Client: An arginine on the target's helical face meets the antibody at this site. The target is a DUF1922 domain-containing protein from a Nitrososphaeria archaeon.

Target sequence: MEVKALRREYKIVSCPNCGHLQITFAELSFTCYGCGKKNYVSSKYVLYRSENQEDARAMLLSLKMKKACKL

Starting Fv: VH: QVQLVQSGAEVKKPGSSVKVSCKASGYTSTNYSVNWVRQAPGQGLEWMGWIYYKFGNYYYNPKFKGRVTITADKSTSTAYMELSSLRSEDTAVYYCARNKYFQTLFYWGQGTTVTVSS VL: DIVMTQSPDSLAVSLGERATINCRSSQSLKVDEDEEALEWYQQKPGQPPKLLIYKASTRASGVPDRFSGSGSGTDFTLTISSLQAEDVAVYYCFHSFEFPLTFGGGTKVEIK

How should I read the trials?

Consultant: Every structure and binding outcome here is computed, not measured. Each trial is compared with the incumbent, the best design so far. Numbering runs sequentially along each chain. Binder residues carry VH or VL, and the others are the target's.

Client: What does VL Ser96Thr do in CDR-L3?

Consultant: It scores above the start and becomes the incumbent. Serine only grazes Arg57 and Leu61, whereas threonine hydrogen-bonds to Arg57, using its own backbone as well. VL Val31 also settles against Ile23 and Arg57. The added methyl may steady the loop while preserving a hydroxyl.

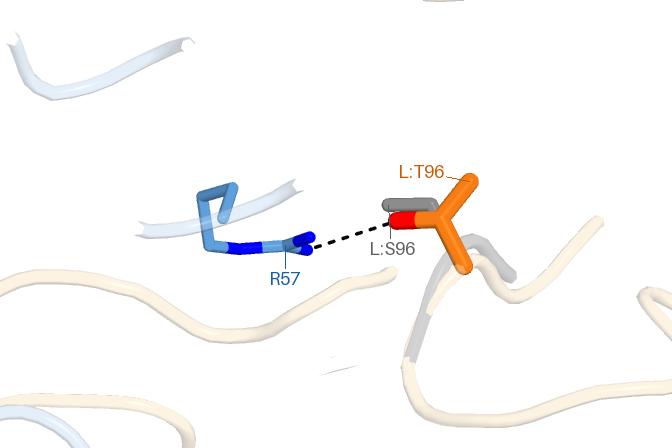
VL Ser96Thr beside Arg57, with the old side chain gray, the new one orange and target residues blue. Here and below, any dashes link polar atoms that lie close in one sampled model; the text counts only contacts that most of the models share.

Client: And VH Asn31Arg, in CDR-H1?

Consultant: It comes out behind in the prediction. Arginine reaches Asn52 and forms a salt bridge with Asp55, but asparagine's hydrogen bond to Glu54 goes, as does VL Val31's packing on Ile23. The new charge pair apparently does not repay those losses.

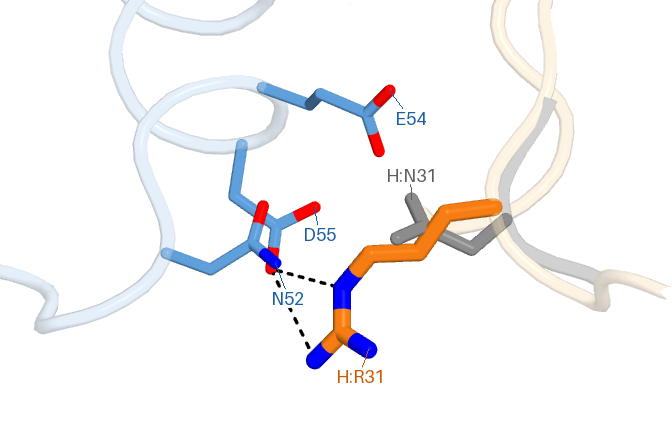
VH Asn31Arg with Asn52, Glu54 and Asp55.

Client: What about VH Phe55Lys, in CDR-H2?

Consultant: That is expected to hurt. The ring lies against Asp55, Ala58 and Met59, while lysine merely brushes Tyr48 and Asp55. VL Phe97 also loses its backbone hydrogen bond to Lys64. Nonpolar bulk seems more useful here than positive charge.

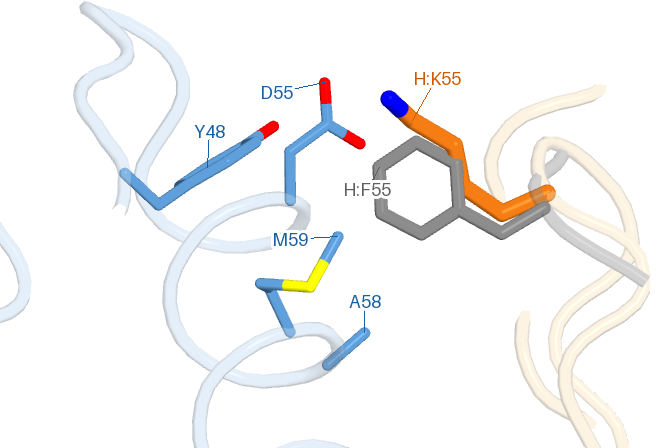
VH Phe55Lys with Tyr48, Asp55, Ala58 and Met59.

Client: How does VH Phe55Pro + VL Asp32Tyr + VL Leu101Pro fare?

Consultant: It scores far below the incumbent, with no reliable binding pose. In the incumbent, VL Asp32 in CDR-L1 rests on Ile23 and Phe25 and bonds through its backbone to Tyr33, while VL Leu101 in CDR-L3 skims Leu61. Prolines could distort the loops, but no replacement can be singled out.

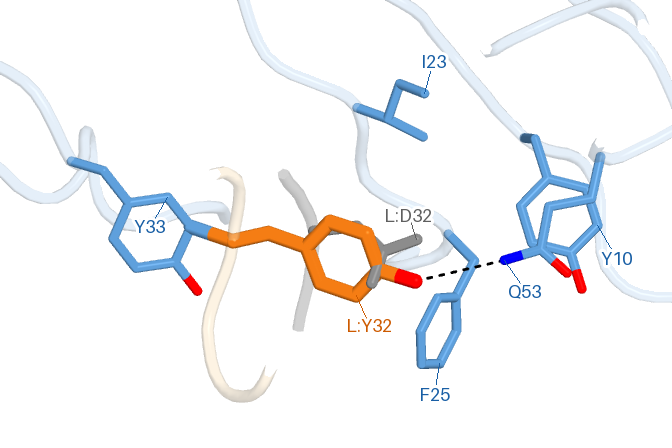
VL Asp32Tyr with Tyr10, Ile23, Phe25, Tyr33 and Gln53.

Client: And VH Phe55Arg + VL Lys30Trp + VL Thr96Val?

Consultant: The prediction puts it far behind, without a trustworthy pose. Valine lacks threonine's hydroxyl beside Arg57, the VH Phe55 ring is gone, and a bulky indole replaces the CDR-L1 lysine lying on Tyr33. Any of these might contribute.

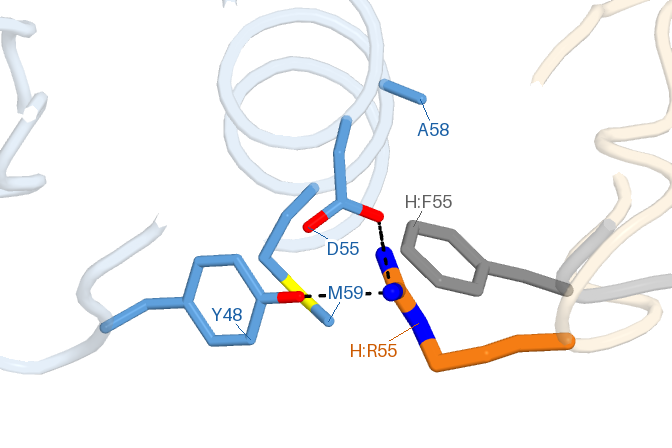
VH Phe55Arg with Tyr48, Asp55, Ala58 and Met59.

Client: What of VH Phe102Ser + VL Phe99Glu + VL Leu101Thr?

Consultant: This is predicted to be severely damaging, and the complex cannot be placed with confidence. VH Phe102 in CDR-H3 covers Gln53, and VL Phe99 in CDR-L3 covers Leu61. Turning these and VL Leu101 polar plausibly strips away too much hydrophobic surface.

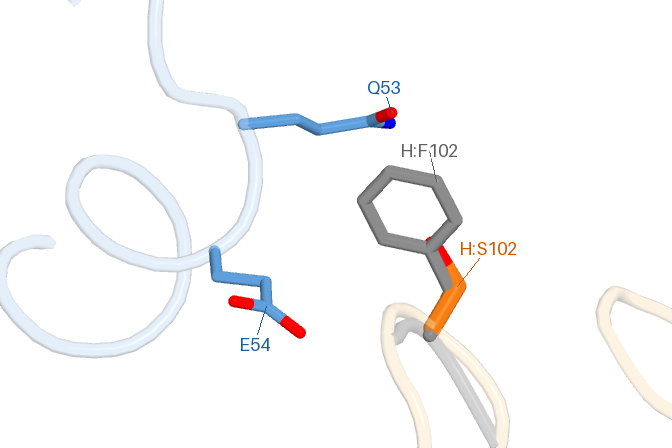
VH Phe102Ser, overlaid on the incumbent's pose, with Gln53 and Glu54.

Client: How about VH Phe55Asn + VL Asp32Tyr + VL Thr96Ile?

Consultant: It falls far below the incumbent in the prediction, leaving no dependable pose to inspect. Asparagine offers less surface to Ala58 and Met59, isoleucine has no hydroxyl for Arg57, and tyrosine adds bulk near Ile23. Their effects cannot be separated.

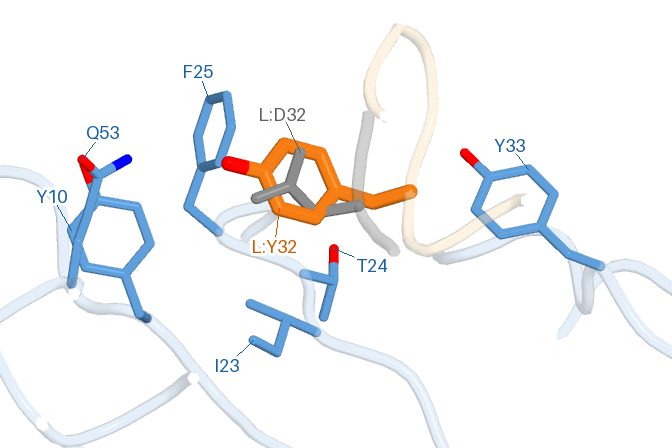
VL Asp32Tyr with Tyr10, Ile23, Thr24, Phe25, Tyr33 and Gln53.

Client: What does VH Tyr59Arg do in CDR-H2?

Consultant: On its own, it is expected to hurt badly. Tyrosine lies against Met65, and with arginine no credible pose emerges. Positive charge may sit poorly beside that methionine, on a helix that also carries Lys64.

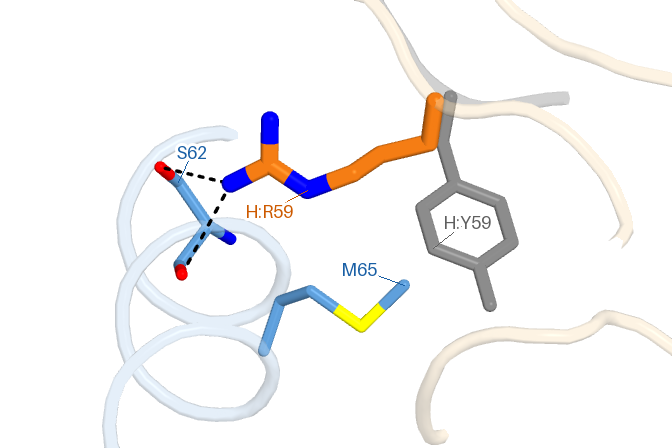
VH Tyr59Arg with Ser62 and Met65.

Client: And VH Asn31Asp + VH Tyr52His + VH Phe55Ser?

Consultant: That scores far lower, and its pose is uncertain. VH Tyr52 in CDR-H2 spans Glu54, Asp55 and Ala58 and hydrogen-bonds to Asp55. Shrinking it and VH Phe55 while putting an acid beside Glu54 could cost packing and add repulsion.

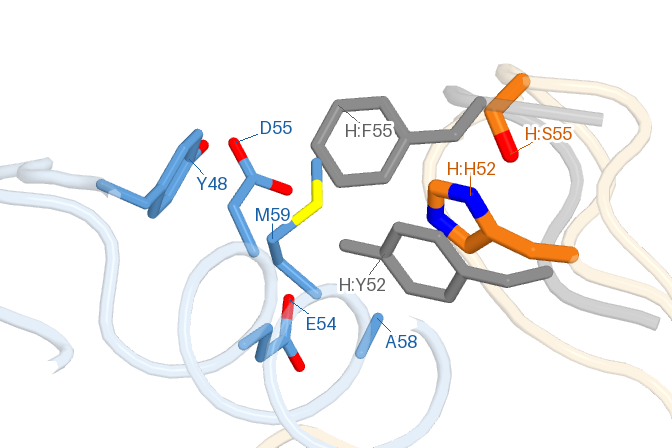
VH Tyr52His + VH Phe55Ser, overlaid on the incumbent's pose, with Tyr48, Glu54, Asp55, Ala58 and Met59.

Client: What happens with VL Glu33Tyr + VL Phe97Trp + VL Leu101Phe?

Consultant: The set is predicted to be tolerated, about level with the incumbent, which stays. In CDR-L1, the tyrosine packs against target Tyr33 but gives up glutamate's hydrogen bonds to Thr24 and Phe25, and VL Val31 loses its hold on Ile23. In CDR-L3, tryptophan reaches His20 and phenylalanine meets Leu61. Gains and losses may cancel.

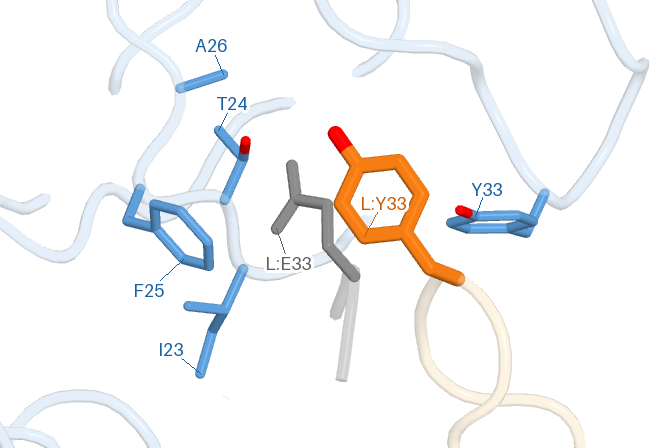
VL Glu33Tyr with target Ile23, Thr24, Phe25, Ala26 and Tyr33.

Client: And VH Tyr59Val?

Consultant: It scores about the same and is not kept. Valine hardly reaches Met65, but VL Phe99 now leans on that residue. The tyrosine ring thus looks dispensable, suggesting that arginine's problem is its charge or length.

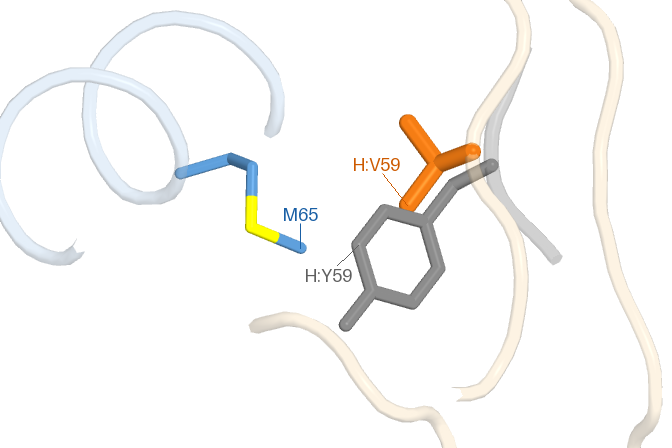
VH Tyr59Val with Met65.

Client: What about VL Phe97Leu?

Consultant: It comes out ahead in the prediction and is carried forward. Leucine gives up the packing and backbone hydrogen bond at Lys64, only skirting that residue and Leu61, and VH Trp50 slips off Ala58. However, VL Glu98 gains a salt bridge to Lys64. These contacts do not clearly explain the gain.

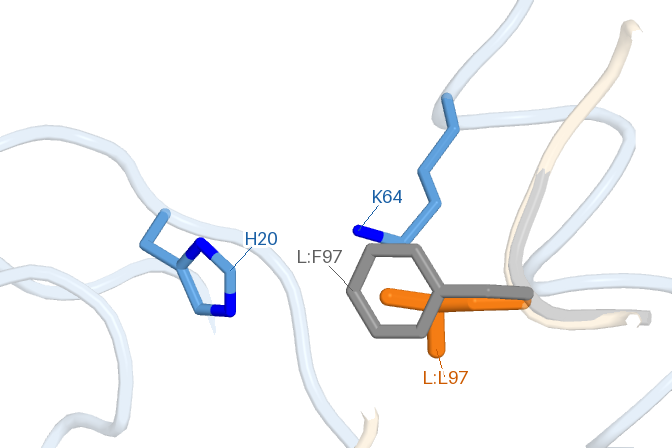
VL Phe97Leu with His20 and Lys64.

Client: How does VH Lys54Arg + VH Phe55Leu + VL Asp32Ser do?

Consultant: Together they are predicted to be advantageous, and they join the incumbent. By now, neither old CDR-H2 residue touches the target consistently. Both new ones pack against Asp55, with arginine adding a salt bridge. Serine loses Phe25 but keeps Ile23 and the backbone bond to Tyr33. VH Trp50 gains packing on Ala58 and Leu61, and VH Tyr52 on Glu54, so CDR-H2 may sit more snugly. The credit belongs to the set.

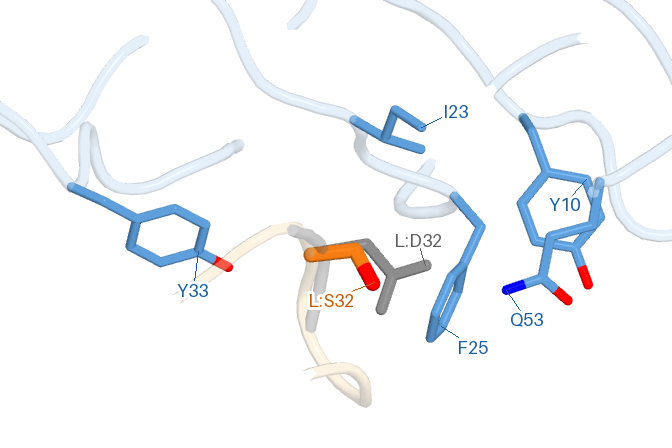
VL Asp32Ser with Tyr10, Ile23, Phe25, Tyr33 and Gln53.

Client: And VH Asn57Leu + VH Phe102Tyr + VL Leu101Phe?

Consultant: This scores above the incumbent and replaces it. In CDR-H2, leucine trades asparagine's hydrogen bonds to Ala58 and Ser62 for packing on both. Tyrosine keeps a ring against Gln53 and adds a hydrogen bond there, while phenylalanine closes in on Leu61. VH Tyr32 also meets Glu54. Fuller coverage of the helix probably helps, though no single contribution is isolated.

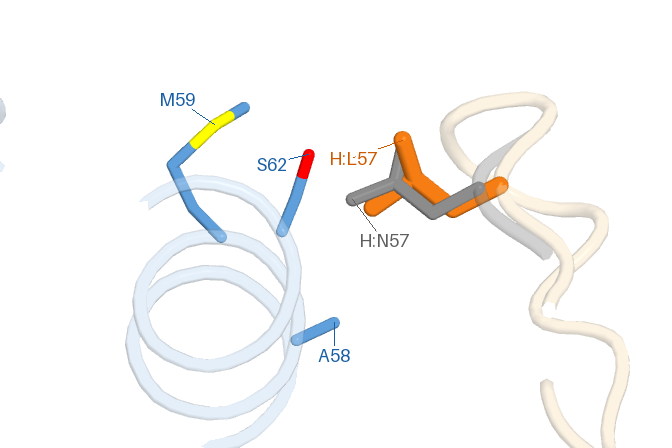
VH Asn57Leu with Ala58, Met59 and Ser62.

Client: What of VH Trp50Leu + VL Glu33Ile + VL Leu97Glu?

Consultant: The combination is expected to hurt greatly. Leucine in CDR-H2 loses tryptophan's hold on Ala58 and Leu61, and isoleucine cannot make glutamate's hydrogen bonds to Thr24 and Phe25. VH Tyr32 and VH Tyr52 also lose packing on Glu54. A salt bridge from VL Glu97 to Lys64 apparently cannot compensate.

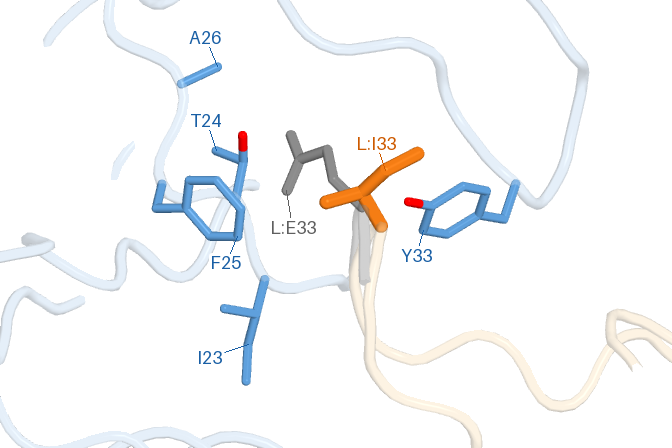
VL Glu33Ile with Ile23, Thr24, Phe25, Ala26 and Tyr33.

Client: And VL Glu98Leu, in CDR-L3?

Consultant: The prediction is essentially unchanged, so glutamate stays. In this incumbent it only grazes Leu61 and Lys64, and leucine does likewise. Its earlier salt bridge does not look essential.

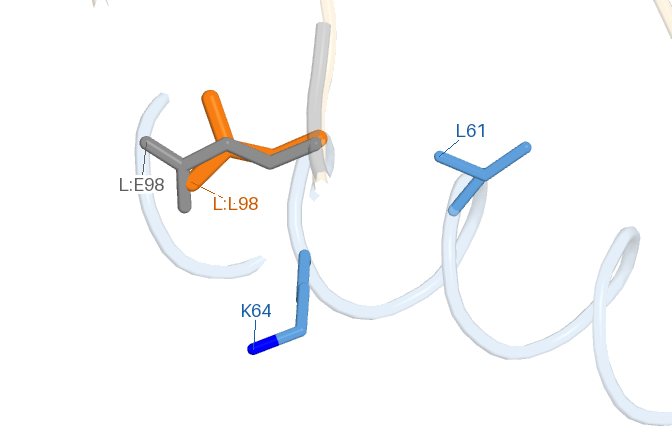
VL Glu98Leu with Leu61 and Lys64.

Client: What about VH Leu57Tyr + VH Tyr102Ser + VL Val31Asp?

Consultant: It comes out far behind in the prediction. Tyrosine keeps Ala58 but exchanges Ser62 for Met59. Serine leaves Gln53 to hydrogen-bond with Arg57. Aspartate, in CDR-L1, forms a salt bridge to Arg57 but loses valine's packing and backbone pairing with Ile23, and VH Trp50 leaves Leu61. The new polar links seem a poor exchange.

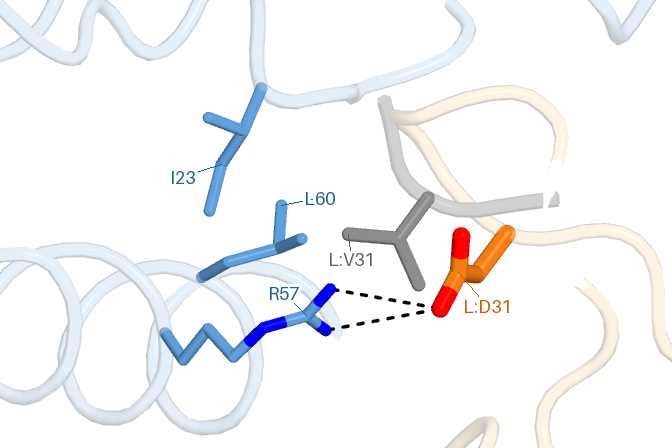
VL Val31Asp with Ile23, Arg57 and Leu60.

Client: Which design is best overall?

Consultant: The one completed by VH Asn57Leu + VH Phe102Tyr + VL Leu101Phe. It also carries VH Lys54Arg + VH Phe55Leu + VL Asp32Ser + VL Ser96Thr + VL Phe97Leu. It scores far above the start, with a confidently predicted interface.

Final Fv: VH: QVQLVQSGAEVKKPGSSVKVSCKASGYTSTNYSVNWVRQAPGQGLEWMGWIYYRLGLYYYNPKFKGRVTITADKSTSTAYMELSSLRSEDTAVYYCARNKYYQTLFYWGQGTTVTVSS VL: DIVMTQSPDSLAVSLGERATINCRSSQSLKVSEDEEALEWYQQKPGQPPKLLIYKASTRASGVPDRFSGSGSGTDFTLTISSLQAEDVAVYYCFHTLEFPFTFGGGTKVEIK

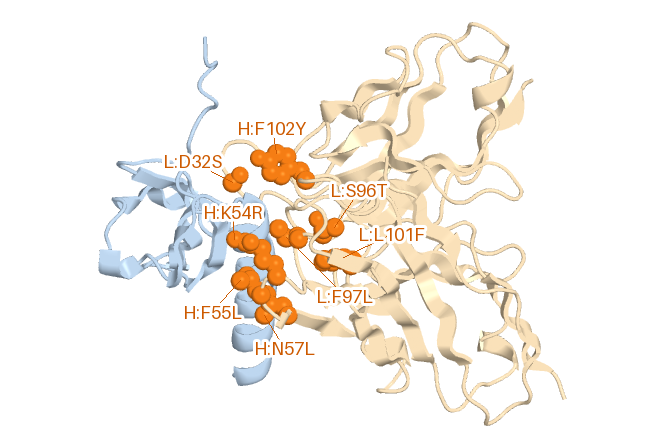
The final complex, with the target pale blue, the binder pale orange and side chains that differ from the start as orange spheres.

Client: So what does this target want from a binder?

Consultant: The predictions favor hydrophobic cover along the helix: VH Trp50 and VH Leu57 over Ala58, and VL Phe99 and VL Phe101 over Leu61. Its polar residues suit partners that both pack and bond: VH Tyr102 at Gln53, VH Tyr52 and VH Arg54 at Asp55, and VL Glu35 at Arg57, supported by a hydrogen bond from VL Thr96. Along the strand, the favored design keeps VL Val31 paired with Ile23 and VL Glu33 bonded to Thr24 and Phe25. Support for many of these comes from grouped replacements or contacts alone.

Leucine is favored over phenylalanine at VL 97, and VL 98 looks permissive. The predictions argue against arginine at VH 31 or VH 59, lysine at VH 55, and giving up packing or hydrogen bonds just to gain a salt bridge.